# Side-chain choices in a minibinder against L-rhamnose mutarotase

This site on L-rhamnose mutarotase, from the Terrabacteria group, posed a problem of mixed chemistry. Its helices and the loop beside them presented small alanines, a proline and broad tryptophan rings among charged residues. A binder had to cover nonpolar groups of very different sizes while leaving nearby polar groups with either a partner or access to water.

Target sequence: MQRVAFRLRVKPERLDEYIALHAAVWPELLSDLTAAGYRNYSIFADGPDLFGYLECDDWDAAGAAMSSSDANRRWQVWMSEFLETPVDPAAGQPLNLLRQVFFLE

Starting sequence of the 71-residue minibinder: ESEAQAMIRILTRLAEEDPELAAESLLGLALQQGVSVEEVRRQGAEAESEDERIEELKRMIIALAEYMESQ

Modelled complex:
């Protein structure tokens, strides 16, 4: 199992829209995320600075699976209008990964 | 602008521009709010024209966004 944390930044003037859209994520995309092996996937906001956390068994395998999702491709194209930070264009995976420095079971 | 108002603004605009994508977002919103996705689809299927479908999508978006805000 891997615990993956990442950072994103949203254009400040588009933040409210970005947050609202994440309450309305497409069911096909949710299904594809689950099938790719993502679990306990959360995104937290501190103003336009976003911090994500998820769990999976294999980050690279999950990215490969998401690269085959048309829903993911369409969602990432749309979300690119809001983001200041780049993501992997094929997988839609954030590039600014964080190092885990503490864990308590 | 509240989260509900932002959602209404962006999703009702999407309904005009791409009603199929707006319908997908509406189903996602229903799922997140614990509202029957099947019931939302049924209400949308009652439209007899594209213009009626767009207006029905807008009404349902507004209703769910306001429900979300009331929580």
């Amino acid at each position: 199992m891997q615990r993956v944390a990442f950072r994103l930044r949203v254009k400040p003037e588009r933040l409210d829209e970005y947050i609202a859209l994440h309450a309305a994520v497409w069911p096909e995309l949710l299904s594809d995320l689950t099938a790719a092996g993502y679990r306990n996937y959360s995104i937290f906001a501190d103003g336009p600075d976003l911090f994500g956390y998820l769990e999976c068994d294999d980050w690279d395998a999950a990215g490969a699976a998401m690269s085959s999702s048309d829903a993911n491709r369409r969602w990432q194209v749309w979300m690119s209008e809001f983001l200041e930070t780049p993501v992997d264009p094929a997988a839609g995976q954030p590039l600014n990964l964080l190092r885990q420095v503490f864990f308590l079971e | 602008e509240s989260e509900a108002q932002a959602m209404i603004r962006i999703l009702t605009r999407l309904a005009e521009e791409d009603p199929e994508l707006a319908a997908e977002s509406l189903l996602g919103l229903a799922l997140q709010q614990g509202v029957s996705v099947e019931e939302v689809r049924r209400q949308g299927a009652e439209a007899e024209s594209e213009d009626e479908r767009i207006e029905e999508l807008k009404r349902m978006i507004i209703a769910l966004a306001e429900y979300m805000e009331s929580q």

All structures and binding effects described here were computed by structure prediction, and none was measured in a laboratory.

In the starting design, the binder's first helix lay against target residues D16, E17, A20, L21, W78 and F82, while its second helix met A23, A24, W26 and P27. Each trial made one substitution in the binder and was compared with the working design, meaning the best variant up to that point.

## 1. S25->N

Binder S25, on the second helix, formed a hydrogen bond with target W26. Replacing it with asparagine was predicted to weaken binding greatly, and serine stayed. The variant could not be placed reliably on the target. Asparagine can also form hydrogen bonds, but its amide reaches farther than a serine hydroxyl and may have missed the required geometry.

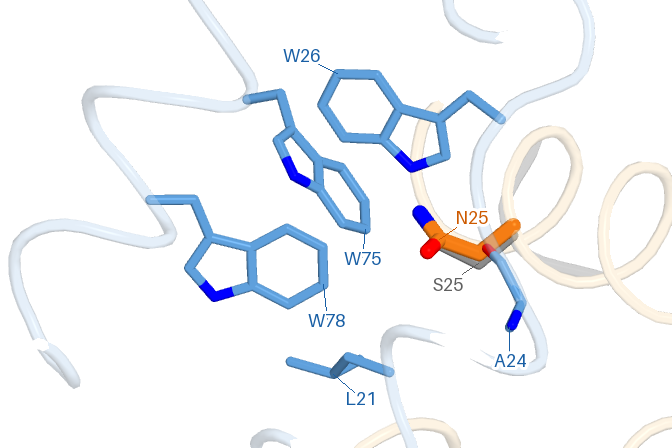
S25->N laid onto the working design's pose, with the old side chain in gray, the new one in orange, and target L21, A24, W26, W75 and W78 in blue. Here and below, any dashes link polar atoms that lie close in one sampled model; the text counts only contacts that most of the models share.

## 2. L29->V

Valine replaced binder L29, a second-helix residue resting against target A24. Predicted affinity decreased sharply, so leucine was kept. No dependable bound arrangement emerged. Valine is shorter and less favorable in a helix, so it may have failed to reach the small alanine or unsettled the binder locally.

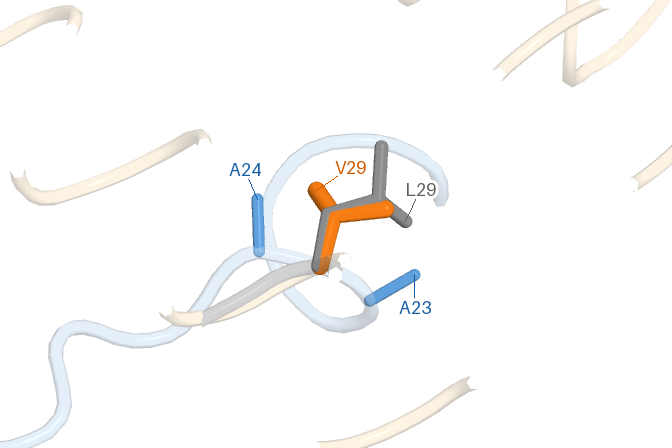
L29->V beside target A23 and A24.

## 3. G28->D

Binder G28, on the second helix, only grazed target A23, A24, V25 and P27. With aspartate there, the design was predicted to bind far worse, and the substitution was dropped. Its position on the target was uncertain. Glycine probably let the helix approach the target loop closely, leaving little room for a side chain.

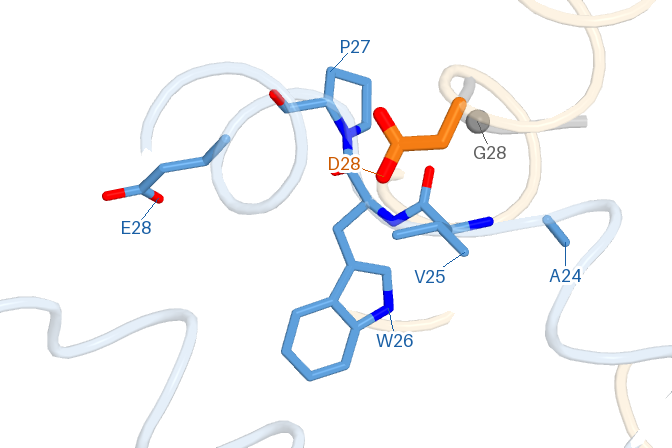
G28->D overlaid on the working design's pose, with target A24, V25, W26, P27 and E28.

## 4. S25->H

This trial exchanged binder S25, the hydrogen-bond partner of target W26, for histidine. Predicted binding was much weaker, and serine again remained. The modelled complex was too uncertain to show new contacts. Like asparagine, histidine may have been too large for a place suited to a hydroxyl near the backbone.

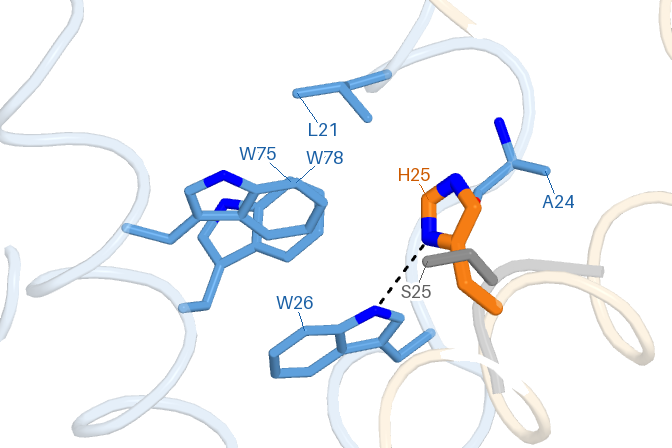
S25->H among target L21, A24, W26, W75 and W78.

## 5. L11->Y

On the first helix, binder L11 made only faint contact with target L21 and A24. Substituting tyrosine was expected to hurt binding severely, and the working design was unchanged. No trustworthy placement was found. Leucine may have filled a confined nonpolar space, or supported the binder's fold, in a way that a longer, polar-tipped side chain could not.

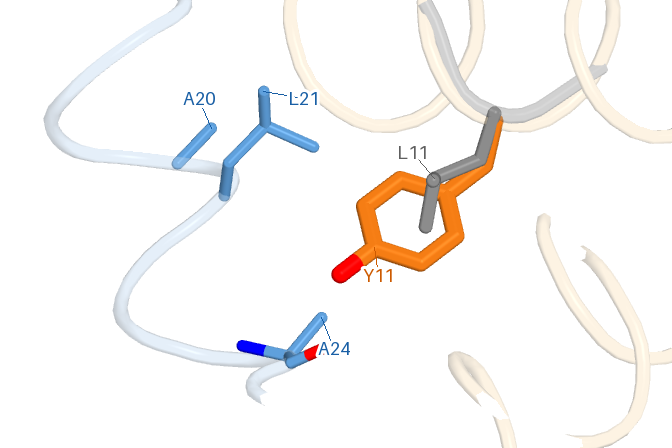
L11->Y superimposed on the working design's pose, near target A20, L21 and A24.

## 6. G28->A

Alanine added a methyl group at binder G28, where the helix skimmed target A23, A24, V25 and P27. Predicted affinity decreased greatly, so glycine stayed. The variant had no well-defined binding mode. Alanine is uncharged and normally favors helices, which suggested that crowding was enough to explain the losses at this position.

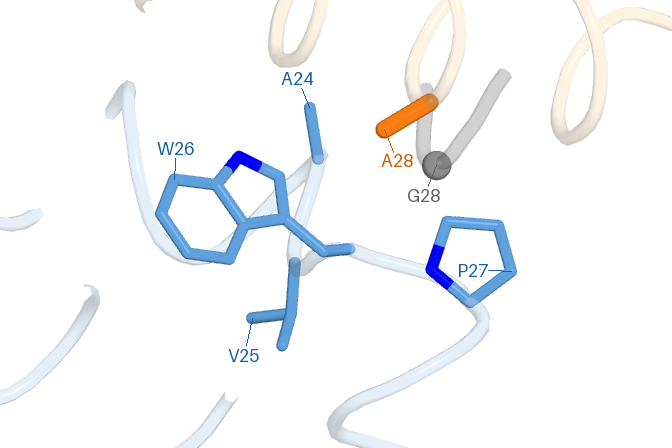
G28->A facing target A24, V25, W26 and P27.

## 7. L14->H

Binder L14, which lay against target W78 from the first helix, became histidine. Predicted binding was essentially unchanged, and leucine was retained. Histidine also touched W78, while binder R13 now sat near the similarly charged target R14. The imidazole ring seemed an adequate substitute against the indole, although its effect could not be separated from any repulsion between the arginines.

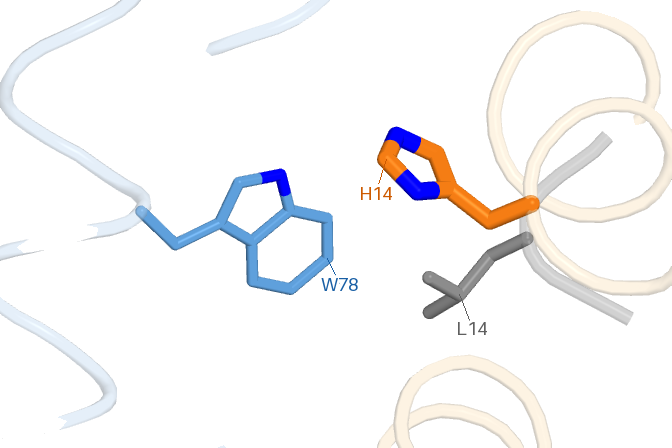
L14->H next to target W78.

## 8. L27->V

Binder L27 covered target P27 from the second helix. The valine variant was predicted to bind worse and was set aside. Valine still met P27, and binder L29 gained contact with target A23, so the contacts did not explain the decline. A shorter reach or valine's weaker preference for helices might have contributed.

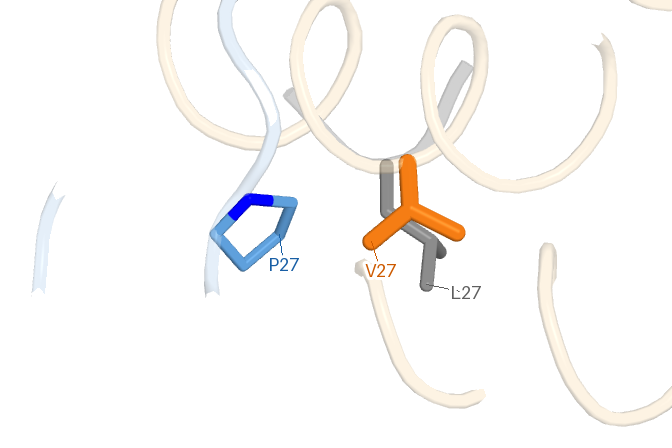
L27->V alongside target P27.

## 9. M7->L

Leucine took the place of binder M7, a first-helix residue in contact with target A20. The substitution was predicted to strengthen binding and entered the working design. L7 rested on the same alanine, so no change of partner accounted for the gain. Leucine has fewer rotatable bonds than methionine and may have covered this nonpolar patch at a smaller cost in flexibility.

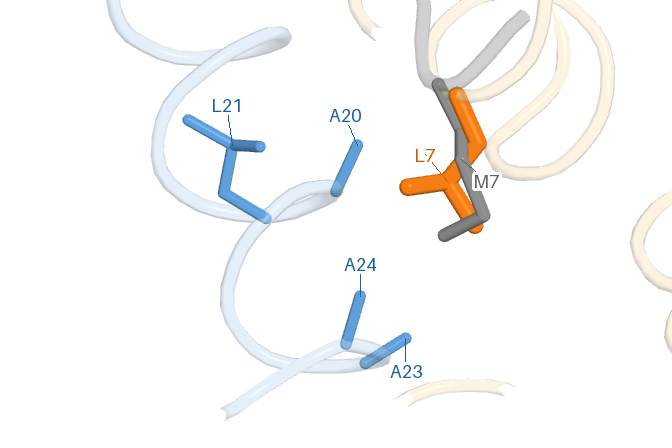
M7->L with target A20, L21, A23 and A24.

## 10. I10->W

Binder I10, on the first helix, sat against target E17 and L21. Predicted binding was far weaker with tryptophan, and isoleucine was kept. W10 still touched E17 but no longer engaged target L21, and the salt bridge from binder R9 to E17 disappeared. The large ring probably did not fit the space isoleucine had occupied and disturbed the neighboring charge pair.

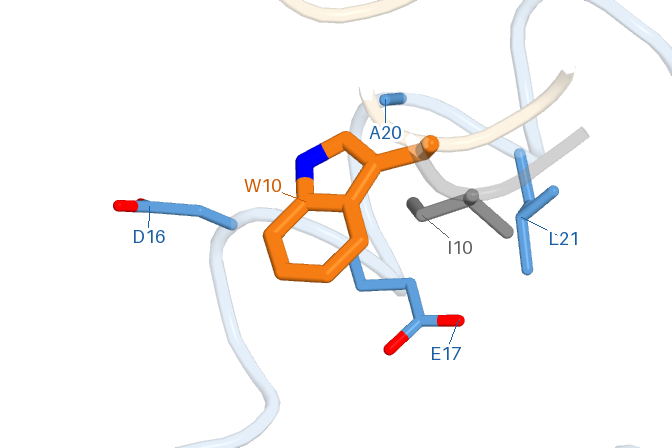
I10->W near target D16, E17, A20 and L21.

## 11. L21->F

In the working design, the binder's own L21 reached from the second helix to target W26 and W78. Changing it to phenylalanine was expected to hurt binding, and the change was not adopted. F21 kept W26 but touched target R74 in place of W78. The rigid ring may have been unable to fit against both tryptophans at once.

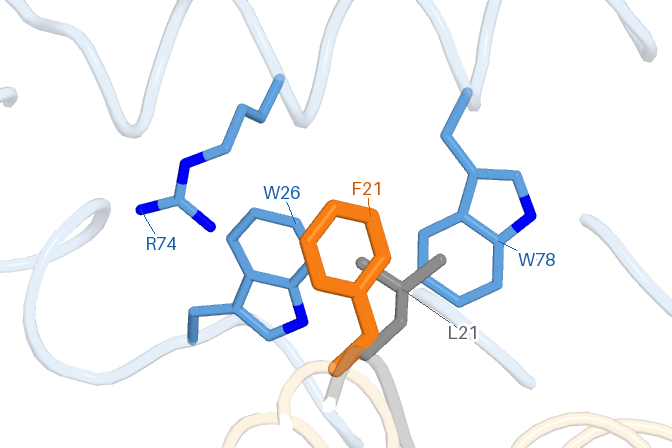
Binder L21->F with target W26, R74 and W78.

## 12. Q32->V

Binder Q32, farther along the second helix, leaned on target A23. Predicted affinity decreased when it became valine, so glutamine remained. V32 scarcely reached the alanine. Length seemed more useful here than added hydrophobicity, since glutamine's methylene groups can make nonpolar contact while its amide stays in water.

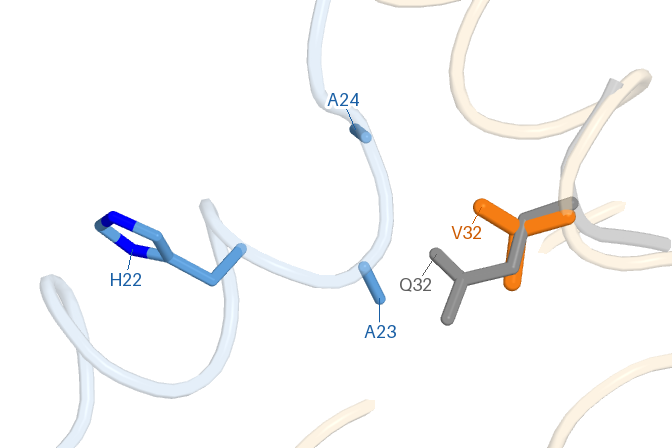
Q32->V beside target H22, A23 and A24.

## 13. L21->M

Methionine replaced binder L21 at its contact with target W26 and W78. The variant was predicted to bind far better and became the working design, now carrying L7 and M21. Methionine touched the same tryptophans, so the identity of its partners did not explain the gain. Its unbranched chain and polarizable sulfur may have followed the ring surfaces more closely than either leucine or phenylalanine could.

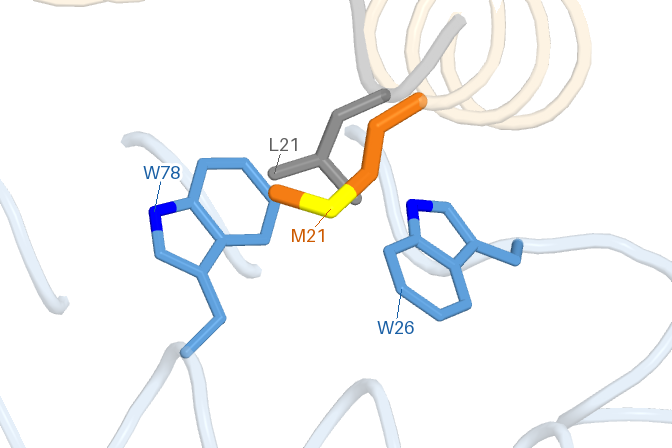
Binder L21->M alongside target W26 and W78.

## 14. S36->D

Binder S36 lay in a loop and had no persistent contact with the target. Aspartate left predicted affinity about level and was not carried forward. D36 likewise found no lasting partner, and its charge was probably too far from the interface to matter.

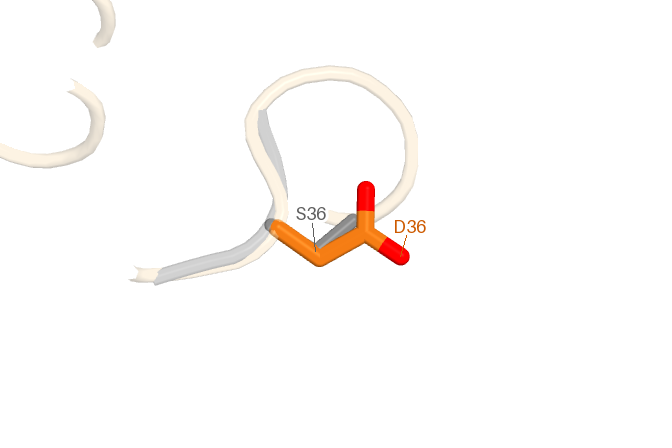
S36->D, with no target residue near enough to be drawn.

## 15. L11->K

Lysine was placed at binder L11, which by now lightly brushed target L21, A24 and W78. This was predicted to weaken binding drastically, and leucine stayed. The binder's placement became unreliable, as it had with tyrosine. Both results were consistent with a sheltered position that tolerated extra length or a polar end poorly.

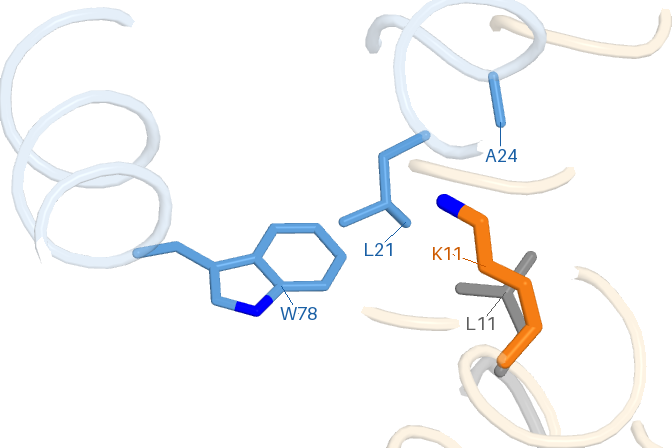
L11->K laid onto the working design's pose, with target L21, A24 and W78.

## 16. S25->T

Binder S25, still hydrogen-bonded to target W26, was changed to threonine. The variant was predicted to bind about equally well, and the working design kept serine. T25 preserved the hydrogen bond and added contact with target W78, to no evident benefit. Threonine holds its hydroxyl at the same distance from the backbone as serine, which probably explained why it was tolerated when asparagine and histidine were not.

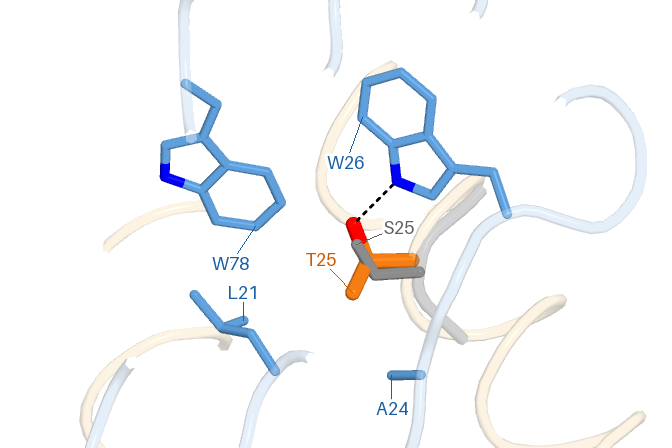
S25->T among target L21, A24, W26 and W78.

## 17. A6->I

Binder A6, on the first helix, had only marginal contact with target A20 in the working design. Isoleucine was expected to help binding and was carried forward with L7 and M21. I6 lay against target D16, E17 and A20. Binder R9 stopped packing against E17 but retained its salt bridge. The larger side chain probably covered surface that alanine had left open, including the carbon portions of the acidic residues.

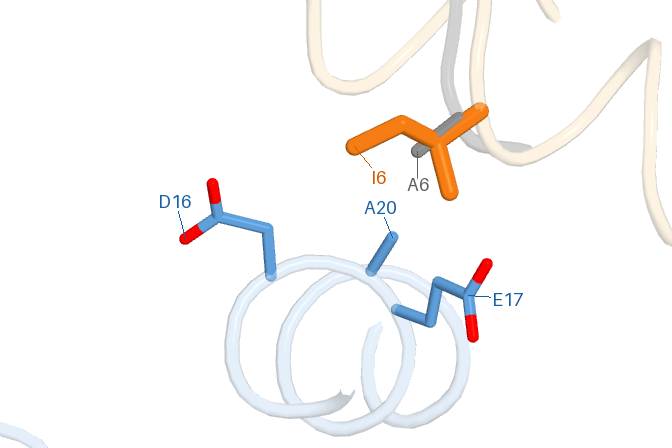
A6->I facing target D16, E17 and A20.

## 18. G28->M

Methionine was introduced at binder G28, which made glancing contact with target A23, A24, V25 and P27. Predicted binding was much weaker, and glycine was retained. M28 engaged target A24, V25, P27 and L30, but binder L27 lost its hold on P27. Binder Q32 also exchanged its packing against target A23 for a hydrogen bond to that residue's backbone. The new contacts apparently came at the cost of displacing the helix, in keeping with the crowding inferred for alanine and aspartate.

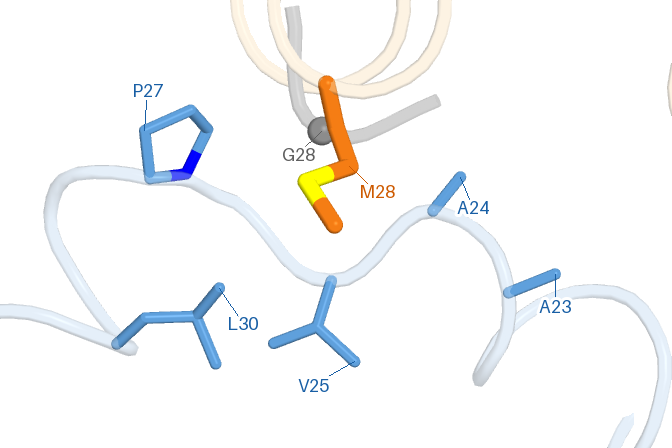
G28->M with target A23, A24, V25, P27 and L30.

## 19. E24->D

Binder E24, on the second helix, rested against target W26 and near the negative charge of target E28. Shortening it to aspartate made no appreciable difference to predicted binding, so glutamate stayed. D24 kept the W26 contact, remained near E28 and formed a salt bridge with target R74. That bridge may have offered little net gain because both charges had to give up some water to pair.

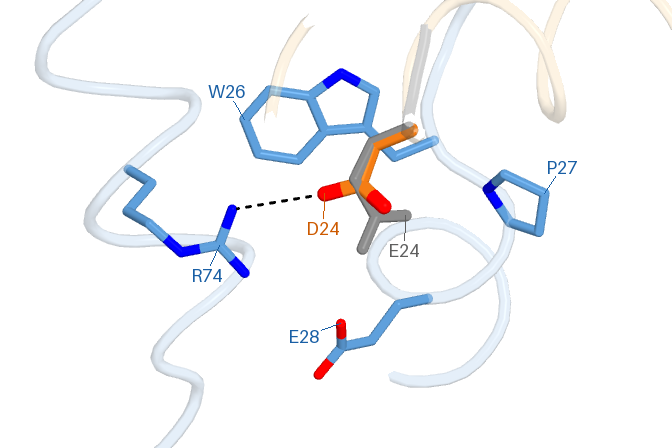
E24->D near target W26, P27, E28 and R74.

## The resulting design and what the target favored

The best design overall combined A6->I, M7->L and L21->M. It was predicted to bind far better than the starting design, and its interface was modelled with confidence.

Final sequence: ESEAQILIRILTRLAEEDPEMAAESLLGLALQQGVSVEEVRRQGAEAESEDERIEELKRMIIALAEYMESQ

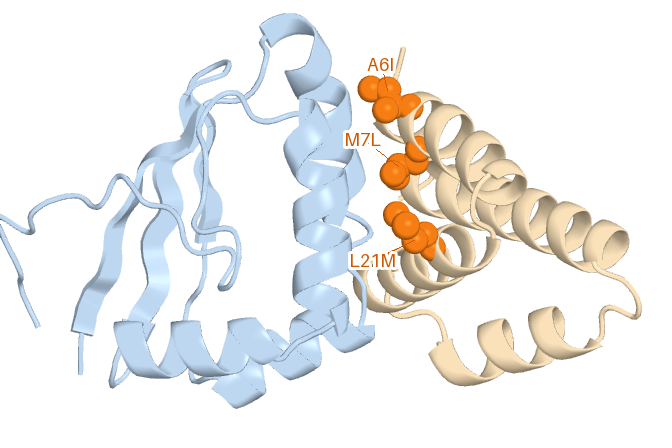
The whole final complex, with the target in pale blue, the binder in pale orange and the side chains that differ from the start as orange spheres.

On the binder's first helix, the predictions favored medium-sized aliphatic side chains. I6, L7 and I10 together covered target D16, E17, A20 and L21, with binder E3 also touching A20 and binder R9 pairing with E17. Binder position 11 favored leucine despite its slight direct contact, while position 14 accepted leucine or histidine against target W78.

On the second helix, the predictions favored a flexible methionine at position 21 against target W26 and W78, and a short hydroxyl side chain, serine or threonine, at 25 to bond with W26. Glycine was preferred at 28, opposite the target loop. Around it, binder L27, L29 and Q32 reached target P27, A24 and A23, with L31 adding contact to P27. Aspartate at binder position 24 or 36 made little difference.

The predictions argued against every side chain tried at binder position 28, asparagine or histidine at 25, tyrosine or lysine at 11, tryptophan at 10, phenylalanine at 21, and valine at 27, 29 or 32. Added contacts alone did not reliably raise predicted affinity. The modelled site favored side chains that fitted its nonpolar surfaces while preserving the hydrogen bond to target W26 and the close approach at binder G28.